# Mutational analysis of an antibody Fv against an archaeal PRC-barrel protein

## Target and starting design

The target was an archaeal PRC-barrel domain-containing protein, and the binder was an antibody Fv.

Target sequence: MNTDEERYEELFGKLVVNNYGRAIGLLEKLYIDRQTGMIKFLGVRLNNDAPEEIVSMFSVDDEGMLLVPKEYVLSMRDFVIIRTPRPEE

Starting design: VH: EVQLVESGGGLVQPGRSLTLSCGASGFTFSFHPMHWVRQAPGKGLEWVSGIYGGGRPMGYADSVKGRFIISRDNAKNSLYLHMRSLTAEDTALYYCAKDGFDRKRRRSFIAYWGQGTLVTVSS VL: QSVLTQPPSVSAAPGQKVAISCSGSTSDFDKRPVSWYQQFPGTAPKLLLYDNSQRPSGIPDRFSGSKSGTSATLGITGLQTGDEAVYFCSTFEIFEEVRLFGGGTKLTVL

In silico complex, binder last:
């Protein structure tokens, strides 16, 4: 049986999209809380044209990876789907 | 053209609460993380807290955890700092600050500062 | 909380050079981008450099930055009396999502 970490690692290199169909980038990293052992962030390698409103929701690491908190993940089937705010009009 | 105008500072007694505001203009407010940074008289800079464009708070300085709450209202182009249980150690000039983002380098950094609003906590 | 360490003061004559160091207390400092800020008395800080060495528009090229190992350095050449200010380094602690400032370095131009 797969753990959450093993399921996410199976998705490395897979596309990350938001819940409105915008492609964000590729899942390339996991950040794990040393105290709890739980996944804290997904590291996403951003597309060059990633929207500013999505990039501004999160911080970036020293390699330029977008740090998406695990609680923003809605689905992890063929793609990683993340929750973002409803687009402005 | 970026303008950040802090308000809400003043003289307050220890143990009281205070809310600081920062009005922003000259940029798309919701696209940019914002920060509060304070400077006690004669001292260096202390980052208090930050908040992402969507309204998720970053962390807090250890000195203010559990007492201060950062928030924003993107419809009003406004940043807030809600301060409870104030002590003399909270006496400082409080700056509103805006992130810049270098898209090519994929780097975020504090880029613009307001002029600050003074909070004095004294009996 | 993590600490960024800077010398409290440096000085040099007009026309000379100075270097201001900034070192981090955590093991991952070598991977963290550093920004630098200039503050004159009675004014707000001003961005001088970001991403270790990048100058925003309007900052002259006599201000430079570098980072190697556990230390970042702000270099100022062709010192002018108008460069007297306090200089702060800053970085972002990724896991805790907090920003840190160094204690500041007062530059005196004699």
């Amino acid at each position: 049986m797969n753990t959450d970490e093993e399921r996410y690692e199976e998705l490395f290199g897979k596309l990350v999209v938001n819940n409105y169909g915008r492609a964000i980038g590729l899942l390339e990293k996991l950040y794990i809380d040393r105290q709890t052992g739980m996944i804290k962030f997904l590291g996403v390698r951003l597309n060059n044209d990633a929207p500013e409103e999505i990039v501004s929701m999160f911080s970036v690491d020293d390699e330029g990876m977008l740090l998406v908190p695990k609680e923003y993940v809605l689905s992890m089937r063929d793609f990683v789907i993340i929750r973002t705010p409803r687009p402005e009009e | 053209e970026v303008q950040l105008v802090e308000s809400g500072g003043g003289l307050v007694q220890p143990g009281r609460s205070l809310t600081l505001s920062c009005g922003a203009s000259g940029f798309t407010f919701s696209f940019h993380p914002m920060h509060w940074v304070r400077q006690a008289p004669g001292k260096g800079l202390e980052w208090v807290s930050g908040i992402y464009g969507g309204g998720r708070p970053m962390g807090y300085a250890d000195s203010v955890k559990g007492r201060f709450i950062i928030s924003r209202d993107n419809a009003k182009n406004s940043l807030y700092l809600h301060m409870r249980s104030l002590t003399a150690e909270d006496t400082a000039l409080y700056y509103c600050a805006k992130d810049g983002f270098d898209r090519k380098r994929r780097r975020s950094f504090i880029a613009y500062w307001g002029q600050g609003t003074l909070v004095t906590v004294s009996s | 909380q993590s600490v960024l360490t800077q010398p409290p003061s440096v000085s040099a004559a007009p026309g000379q050079k100075v270097a201001i160091s900034c070192s981090g207390s955590t093991s991952d400092f070598d991977k963290r981008p550093v920004s630098w800020y200039q503050q004159f008395p009675g004014t707000a800080p001003k961005l001088l450099l970001y991403d270790n060495s990048q100058r925003p528009s309007g900052i002259p090229d006599r201000f430079s930055g570098s980072k190697s190992g556990t230390s970042a350095t702000l270099g100022i050449t062709g010192l002018q009396t108008g460069d007297e200010a306090v200089y702060f380094c800053s970085t972002f602690e990724i896991f805790e999502e907090v920003r840190l400032f160094g204690g500041g370095t007062k530059l005196t131009v004699l």

All structures and binding changes were computed, not measured in the laboratory. Heavy- and light-chain residues carry the prefixes H: and L:, target residues carry none, and numbering is sequential along each chain.

The starting design sat across the target's E52–M57 helix and the following F58–G64 loop. CDR-H1 and CDR-H2 lay along the helix, while CDR-H3 arginines hydrogen-bonded to backbone at L46, N48, A50 and D62. CDR-L1 rested against D62, and CDR-L3 reached strand residues including I32, K40, F41 and L67.

## The F58–G64 loop

H:Y52W, in CDR-H2, left predicted binding essentially unchanged. Tryptophan covered M57, F58 and S59 as tyrosine had, although some CDR-H3 contacts rearranged. The site appeared to accept either aromatic ring, and the starting design remained the running best.

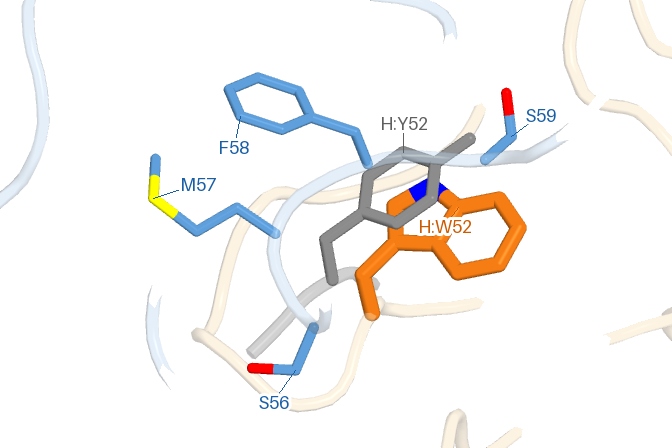
H:Y52W is shown beside S56, M57, F58 and S59, with the old side chain gray, the new one orange and target residues blue. In every panel, a dashed line is a polar contact in that particular model; the text counts only contacts that most of the models share.

With L:K31Y, in CDR-L1, predicted binding went down. The lysine had rested against D62, whereas the variant could not be placed reliably on the target. A positive charge probably suited this acidic loop better than a neutral ring, and lysine was kept.

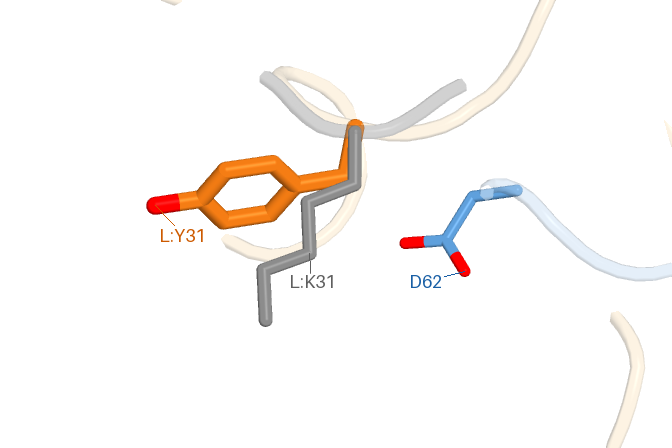
L:K31Y is shown with D62.

The L:F92L variant was expected to bind more weakly than the running best. This CDR-L3 phenylalanine had packed against S59, and with leucine the modelled complex was uncertain. The flat ring, which was retained, may have supported a fit that the smaller, branched side chain could not.

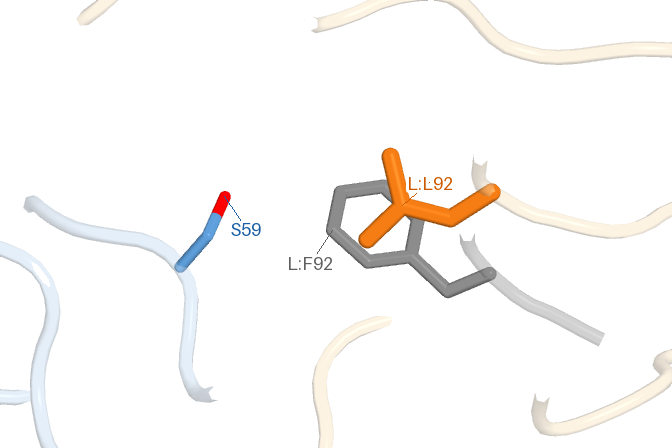
L:F92L is shown with S59.

For H:S108A, in CDR-H3, the predicted change in binding was an increase. Both serine and alanine only grazed V60, so direct contacts did not explain the gain, although H:Y52 acquired a hydrogen bond to S59. This variant became the running best.

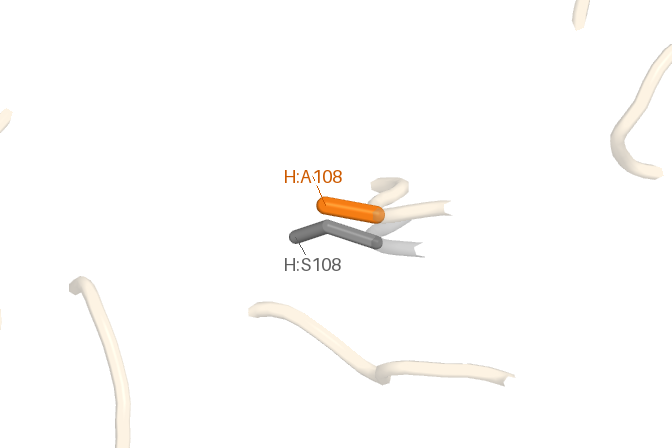
H:S108A is shown with no target residue close enough to be drawn.

## The E52–M57 helix

H:F31H, in CDR-H1, gave a better predicted binder. Histidine preserved the packing against E52 and E53 and added a hydrogen bond to S56 involving backbone, while H:S30 bonded to E88 as in the starting design. A polar ring plausibly suited these glutamates better than a purely hydrophobic one. The mutation was carried forward.

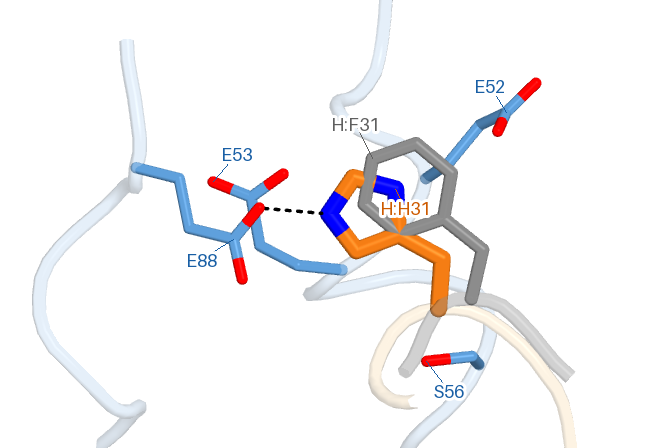
H:F31H is shown with E52, E53, S56 and E88.

## The surface around D62

L:I94Y, in CDR-L3, pushed predicted binding sharply upward. Isoleucine had contacted D61 and L67, and tyrosine extended that coverage to Y31 and D62. Nearby, L:K31 traded its D62 contact for a salt bridge with E63, H:R107 met E63, and L:R32 met D62. A large ring with a polar tip seemed well matched to this mixed hydrophobic and acidic patch, and the variant became the running best.

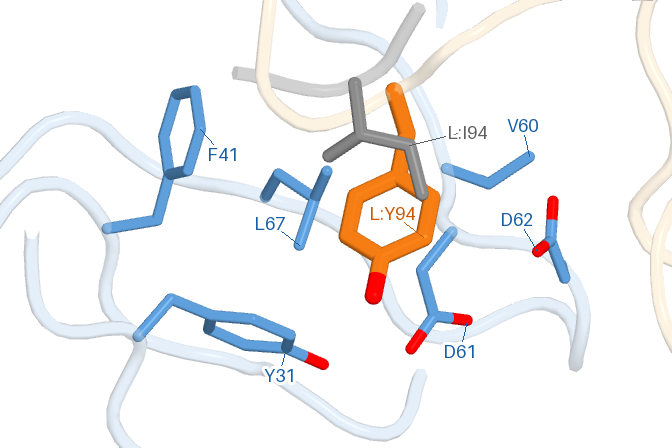
L:I94Y is shown with Y31, F41, V60, D61, D62 and L67.

With L:R32H, in CDR-L1, modelled binding fell. Arginine had formed a salt bridge with D62, whereas histidine made no lasting target contact, and the L:K31–E63 salt bridge also disappeared. Histidine probably lacked the reach and charge needed here, so arginine stayed.

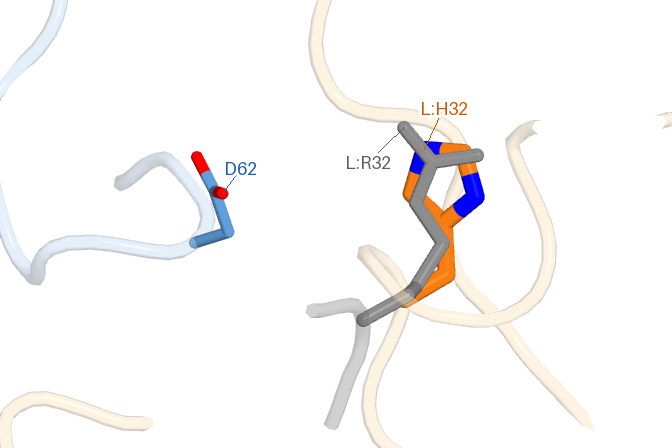
L:R32H is shown with D62.

The H:R103N+H:R106V+L:F92Y+L:Y94N variant was expected to bind far more weakly than the running best and was discarded. The arginines had bonded to backbone at A50 and L46, L:F92 had covered S59, and L:Y94 had spanned Y31, D61, D62 and L67. No dependable binding mode emerged, and this variant alone could not apportion the loss.

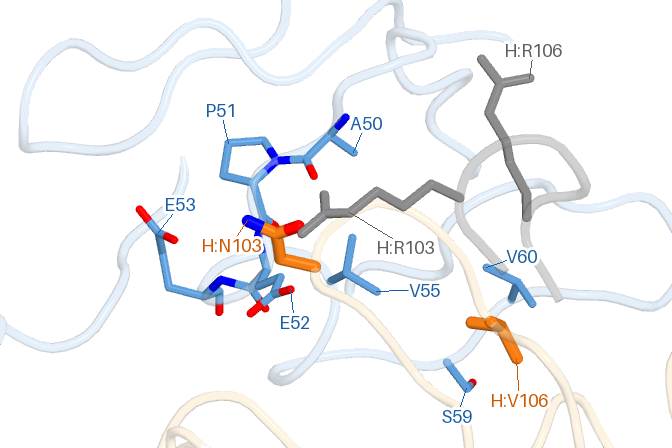
H:R106V and H:R103N are shown near A50, P51, E52, E53, V55, S59 and V60, with the variant laid onto the earlier design's pose.

For L:Y94N alone, the predicted change was a large decrease, again without a reliable placement. This mutation was therefore sufficient for a severe loss, leaving the effects of the other three unknown. Asparagine presumably lacked the nonpolar surface that isoleucine and tyrosine offered L67. Tyrosine was retained.

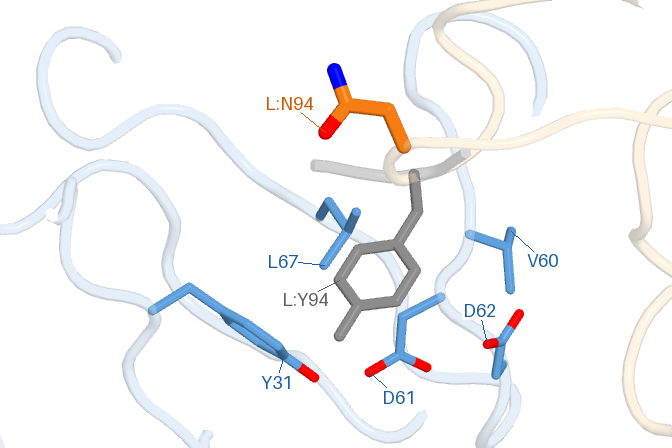
L:Y94N is shown with Y31, V60, D61, D62 and L67.

## The E71–Y72 helix and flanking surfaces

H:R56S, in CDR-H2, gave a much worse predicted binder. Arginine had packed against P69 and Y72 and bonded to the M57 backbone; serine made only a hydrogen bond to Y72 involving backbone. Contacts with E52, S59 and E63 were lost elsewhere. The long side chain appeared to brace this edge of the interface and was kept.

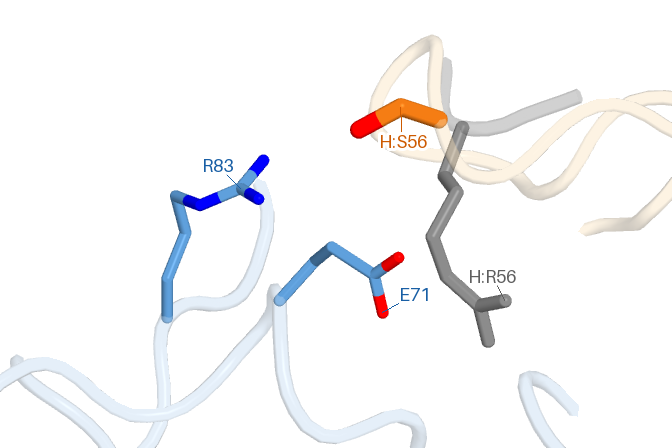
H:R56S is shown with E71 and R83, with the old binder laid onto the new pose.

H:T28S+H:P33V+L:S53N+L:F95M moved predicted binding upward. H:S28 reached E88, where threonine had made no stable contact. H:V33 replaced proline's packing on S56 with a backbone-to-backbone hydrogen bond and packed against M57 and F58; unlike proline, valine has an amide hydrogen to donate. H:H31 also gained a backbone bond with M57, while H:Y52 lost its contacts with M57 and S59.

Position L:53, in CDR-L2, remained out of steady contact. In CDR-L3, L:M95 kept phenylalanine's contacts with Y31 and F41 and the hydrogen bond to K40, but gave up packing on I32, D33 and K40. No mutation could be credited individually, and all four entered the running best.

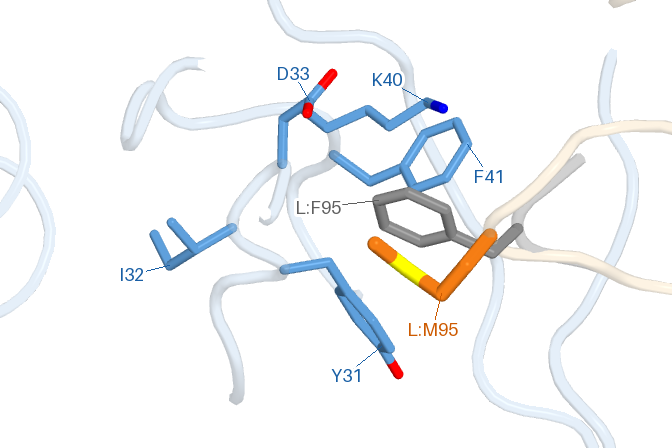
L:F95M is shown with Y31, I32, D33, K40 and F41.

## The A50 loop, the L67 patch and P85

With H:R103H, in CDR-H3, predicted binding stayed about level. Histidine exchanged arginine's hydrogen bond to the A50 backbone for packing against E52 and V55, while H:F101 lost contact with L46, S56 and L66. The gains and losses may have offset each other, and the running best was unchanged.

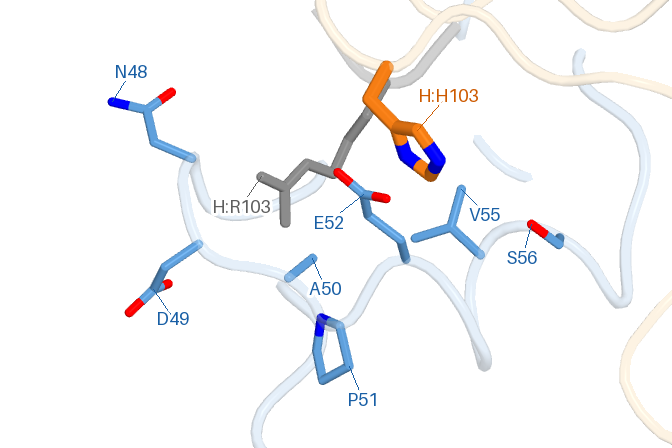
H:R103H is shown with N48, D49, A50, P51, E52, V55 and S56.

The L:Y94G variant was expected to bind much more weakly than the running best and was not kept. Glycine removed the side chain that had covered Y31, D61, D62 and L67, and the complex could not be modelled with confidence. As with asparagine, the result suggested a need for bulk at this position.

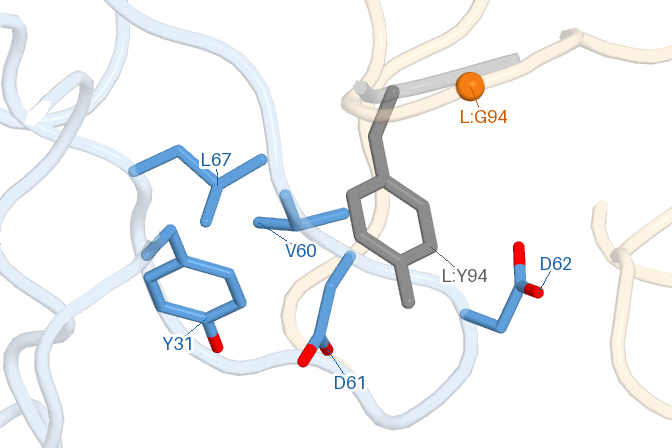
L:Y94G is shown with Y31, V60, D61, D62 and L67, with the variant laid onto the earlier design's pose.

For H:S30I, in CDR-H1, the predicted change was negligible. Isoleucine packed against P85 as serine had, and H:H31 lost its hydrogen bond to the P85 backbone. Extra hydrophobic bulk appeared to offer no net benefit, so serine stayed.

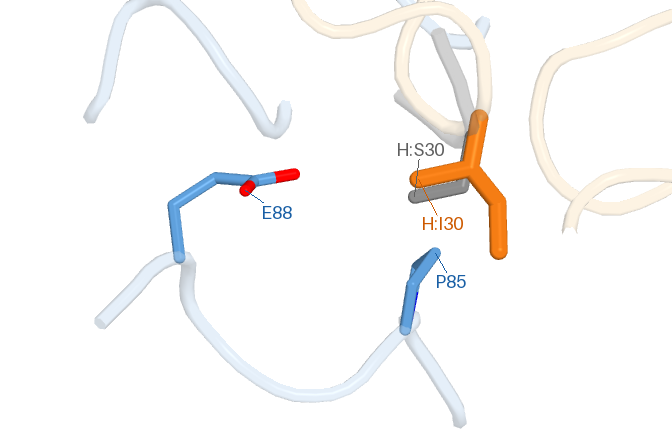
H:S30I is shown with P85 and E88.

## F58 and the rim of the heavy-chain site

H:Y52Q gave a worse predicted binder. Tyrosine had by then settled against F58 and P69, whereas glutamine touched only F58, and CDR-H1 lost contacts with P85. Together with the tolerated tryptophan, this suggested a preference for an aromatic surface. Tyrosine was kept.

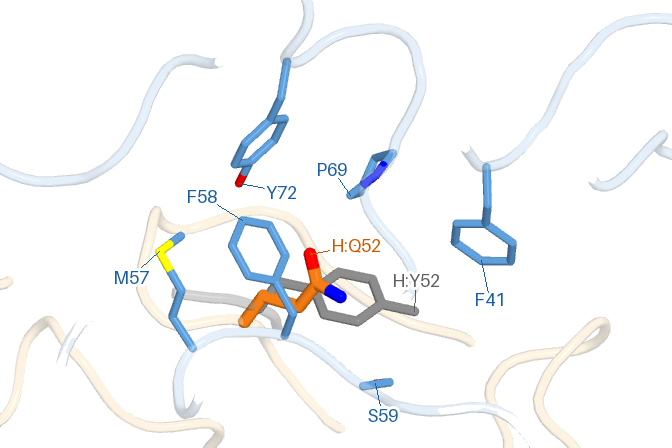
H:Y52Q is shown with F41, M57, F58, S59, P69 and Y72.

H:R103D drove predicted binding sharply downward and was rejected. Aspartate lost the A50 backbone bond and found no stable partner. The binder also shifted, pulling H:H31 away from M57. Because histidine had been tolerated, repulsion from acidic residues such as D49 and E52 was a likelier cause than the loss of arginine itself.

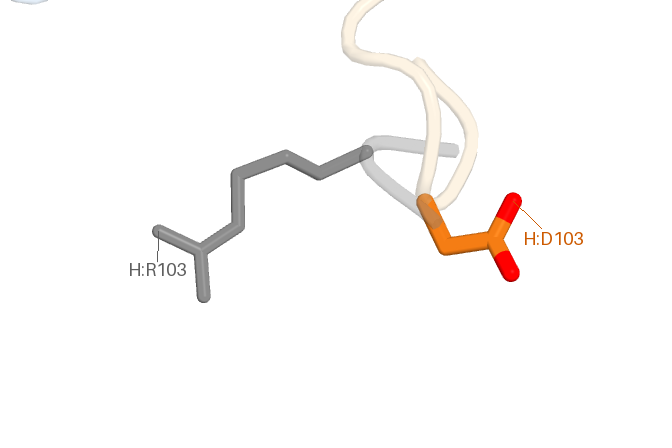
H:R103D is shown with the old binder laid onto the new pose and no target residue close enough to be drawn.

With H:H31N+H:G53W+L:F92Y+L:M95V, modelled binding fell steeply. H:N31 kept the M57 backbone bond but lost packing on E53 and M57. H:W53, in CDR-H2, touched M57, F58, Y72 and R83–P85, but lacked glycine's hydrogen bonds to M57 and Y72. L:Y92 left S59 and only brushed V60, and L:V95 lost F41. Tryptophan may have crowded a close backbone approach, although no mutation was isolated. None was carried forward.

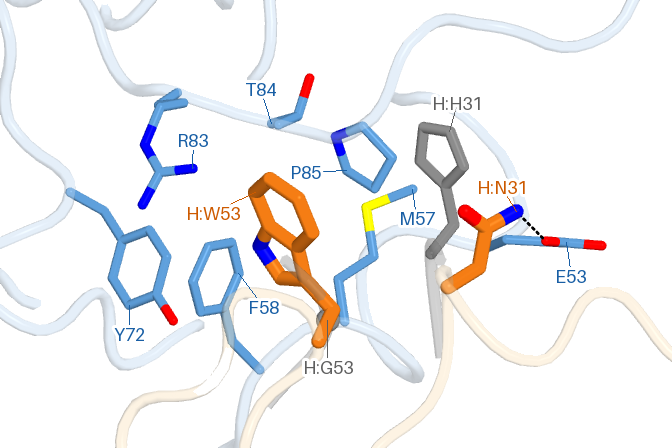
H:H31N and H:G53W are shown with E53, M57, F58, Y72, R83, T84 and P85.

## Final design and target preferences

The best design overall was H:T28S+H:F31H+H:P33V+H:S108A+L:S53N+L:I94Y+L:F95M. It was predicted to bind far better than the starting design, with a confidently modelled interface.

Final design: VH: EVQLVESGGGLVQPGRSLTLSCGASGFSFSHHVMHWVRQAPGKGLEWVSGIYGGGRPMGYADSVKGRFIISRDNAKNSLYLHMRSLTAEDTALYYCAKDGFDRKRRRAFIAYWGQGTLVTVSS VL: QSVLTQPPSVSAAPGQKVAISCSGSTSDFDKRPVSWYQQFPGTAPKLLLYDNNQRPSGIPDRFSGSKSGTSATLGITGLQTGDEAVYFCSTFEYMEEVRLFGGGTKLTVL

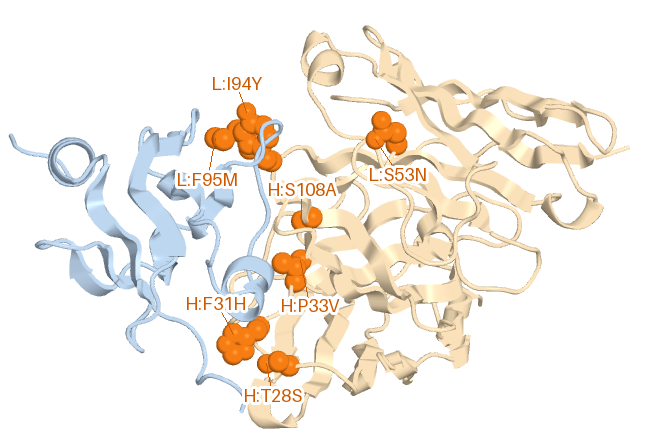
The whole final complex is shown with the target pale blue, the binder pale orange and side chains that differ from the start as orange spheres.

The predictions favored a large side chain at L:94, with tyrosine the best of those tried, spanning Y31, D61, D62 and L67. They also favored aromatic rings at H:52, against F58 and P69, and at L:92, against S59. Along the E52–M57 helix, they preferred histidine to phenylalanine at H:31. The best model also paired the backbones of H:V33 and H:G53 with S56 and M57 and packed H:F101 against L46, V55, V60 and L66, although these residues were not tested singly. Alanine was favored over serine at H:108 for reasons that remained unclear.

The acidic surfaces were best matched by long, basic side chains: L:K31 and L:R32 by the D61–E63 stretch, and H:R56, which finally packed on P69 and Y72 and formed a salt bridge with E71. Position H:103 accepted arginine or histidine. The predictions argued against a negative charge at H:103, small side chains at L:94 or H:56, removal of the CDR-L1 positive charges, and loss of the rings at H:52 and L:92.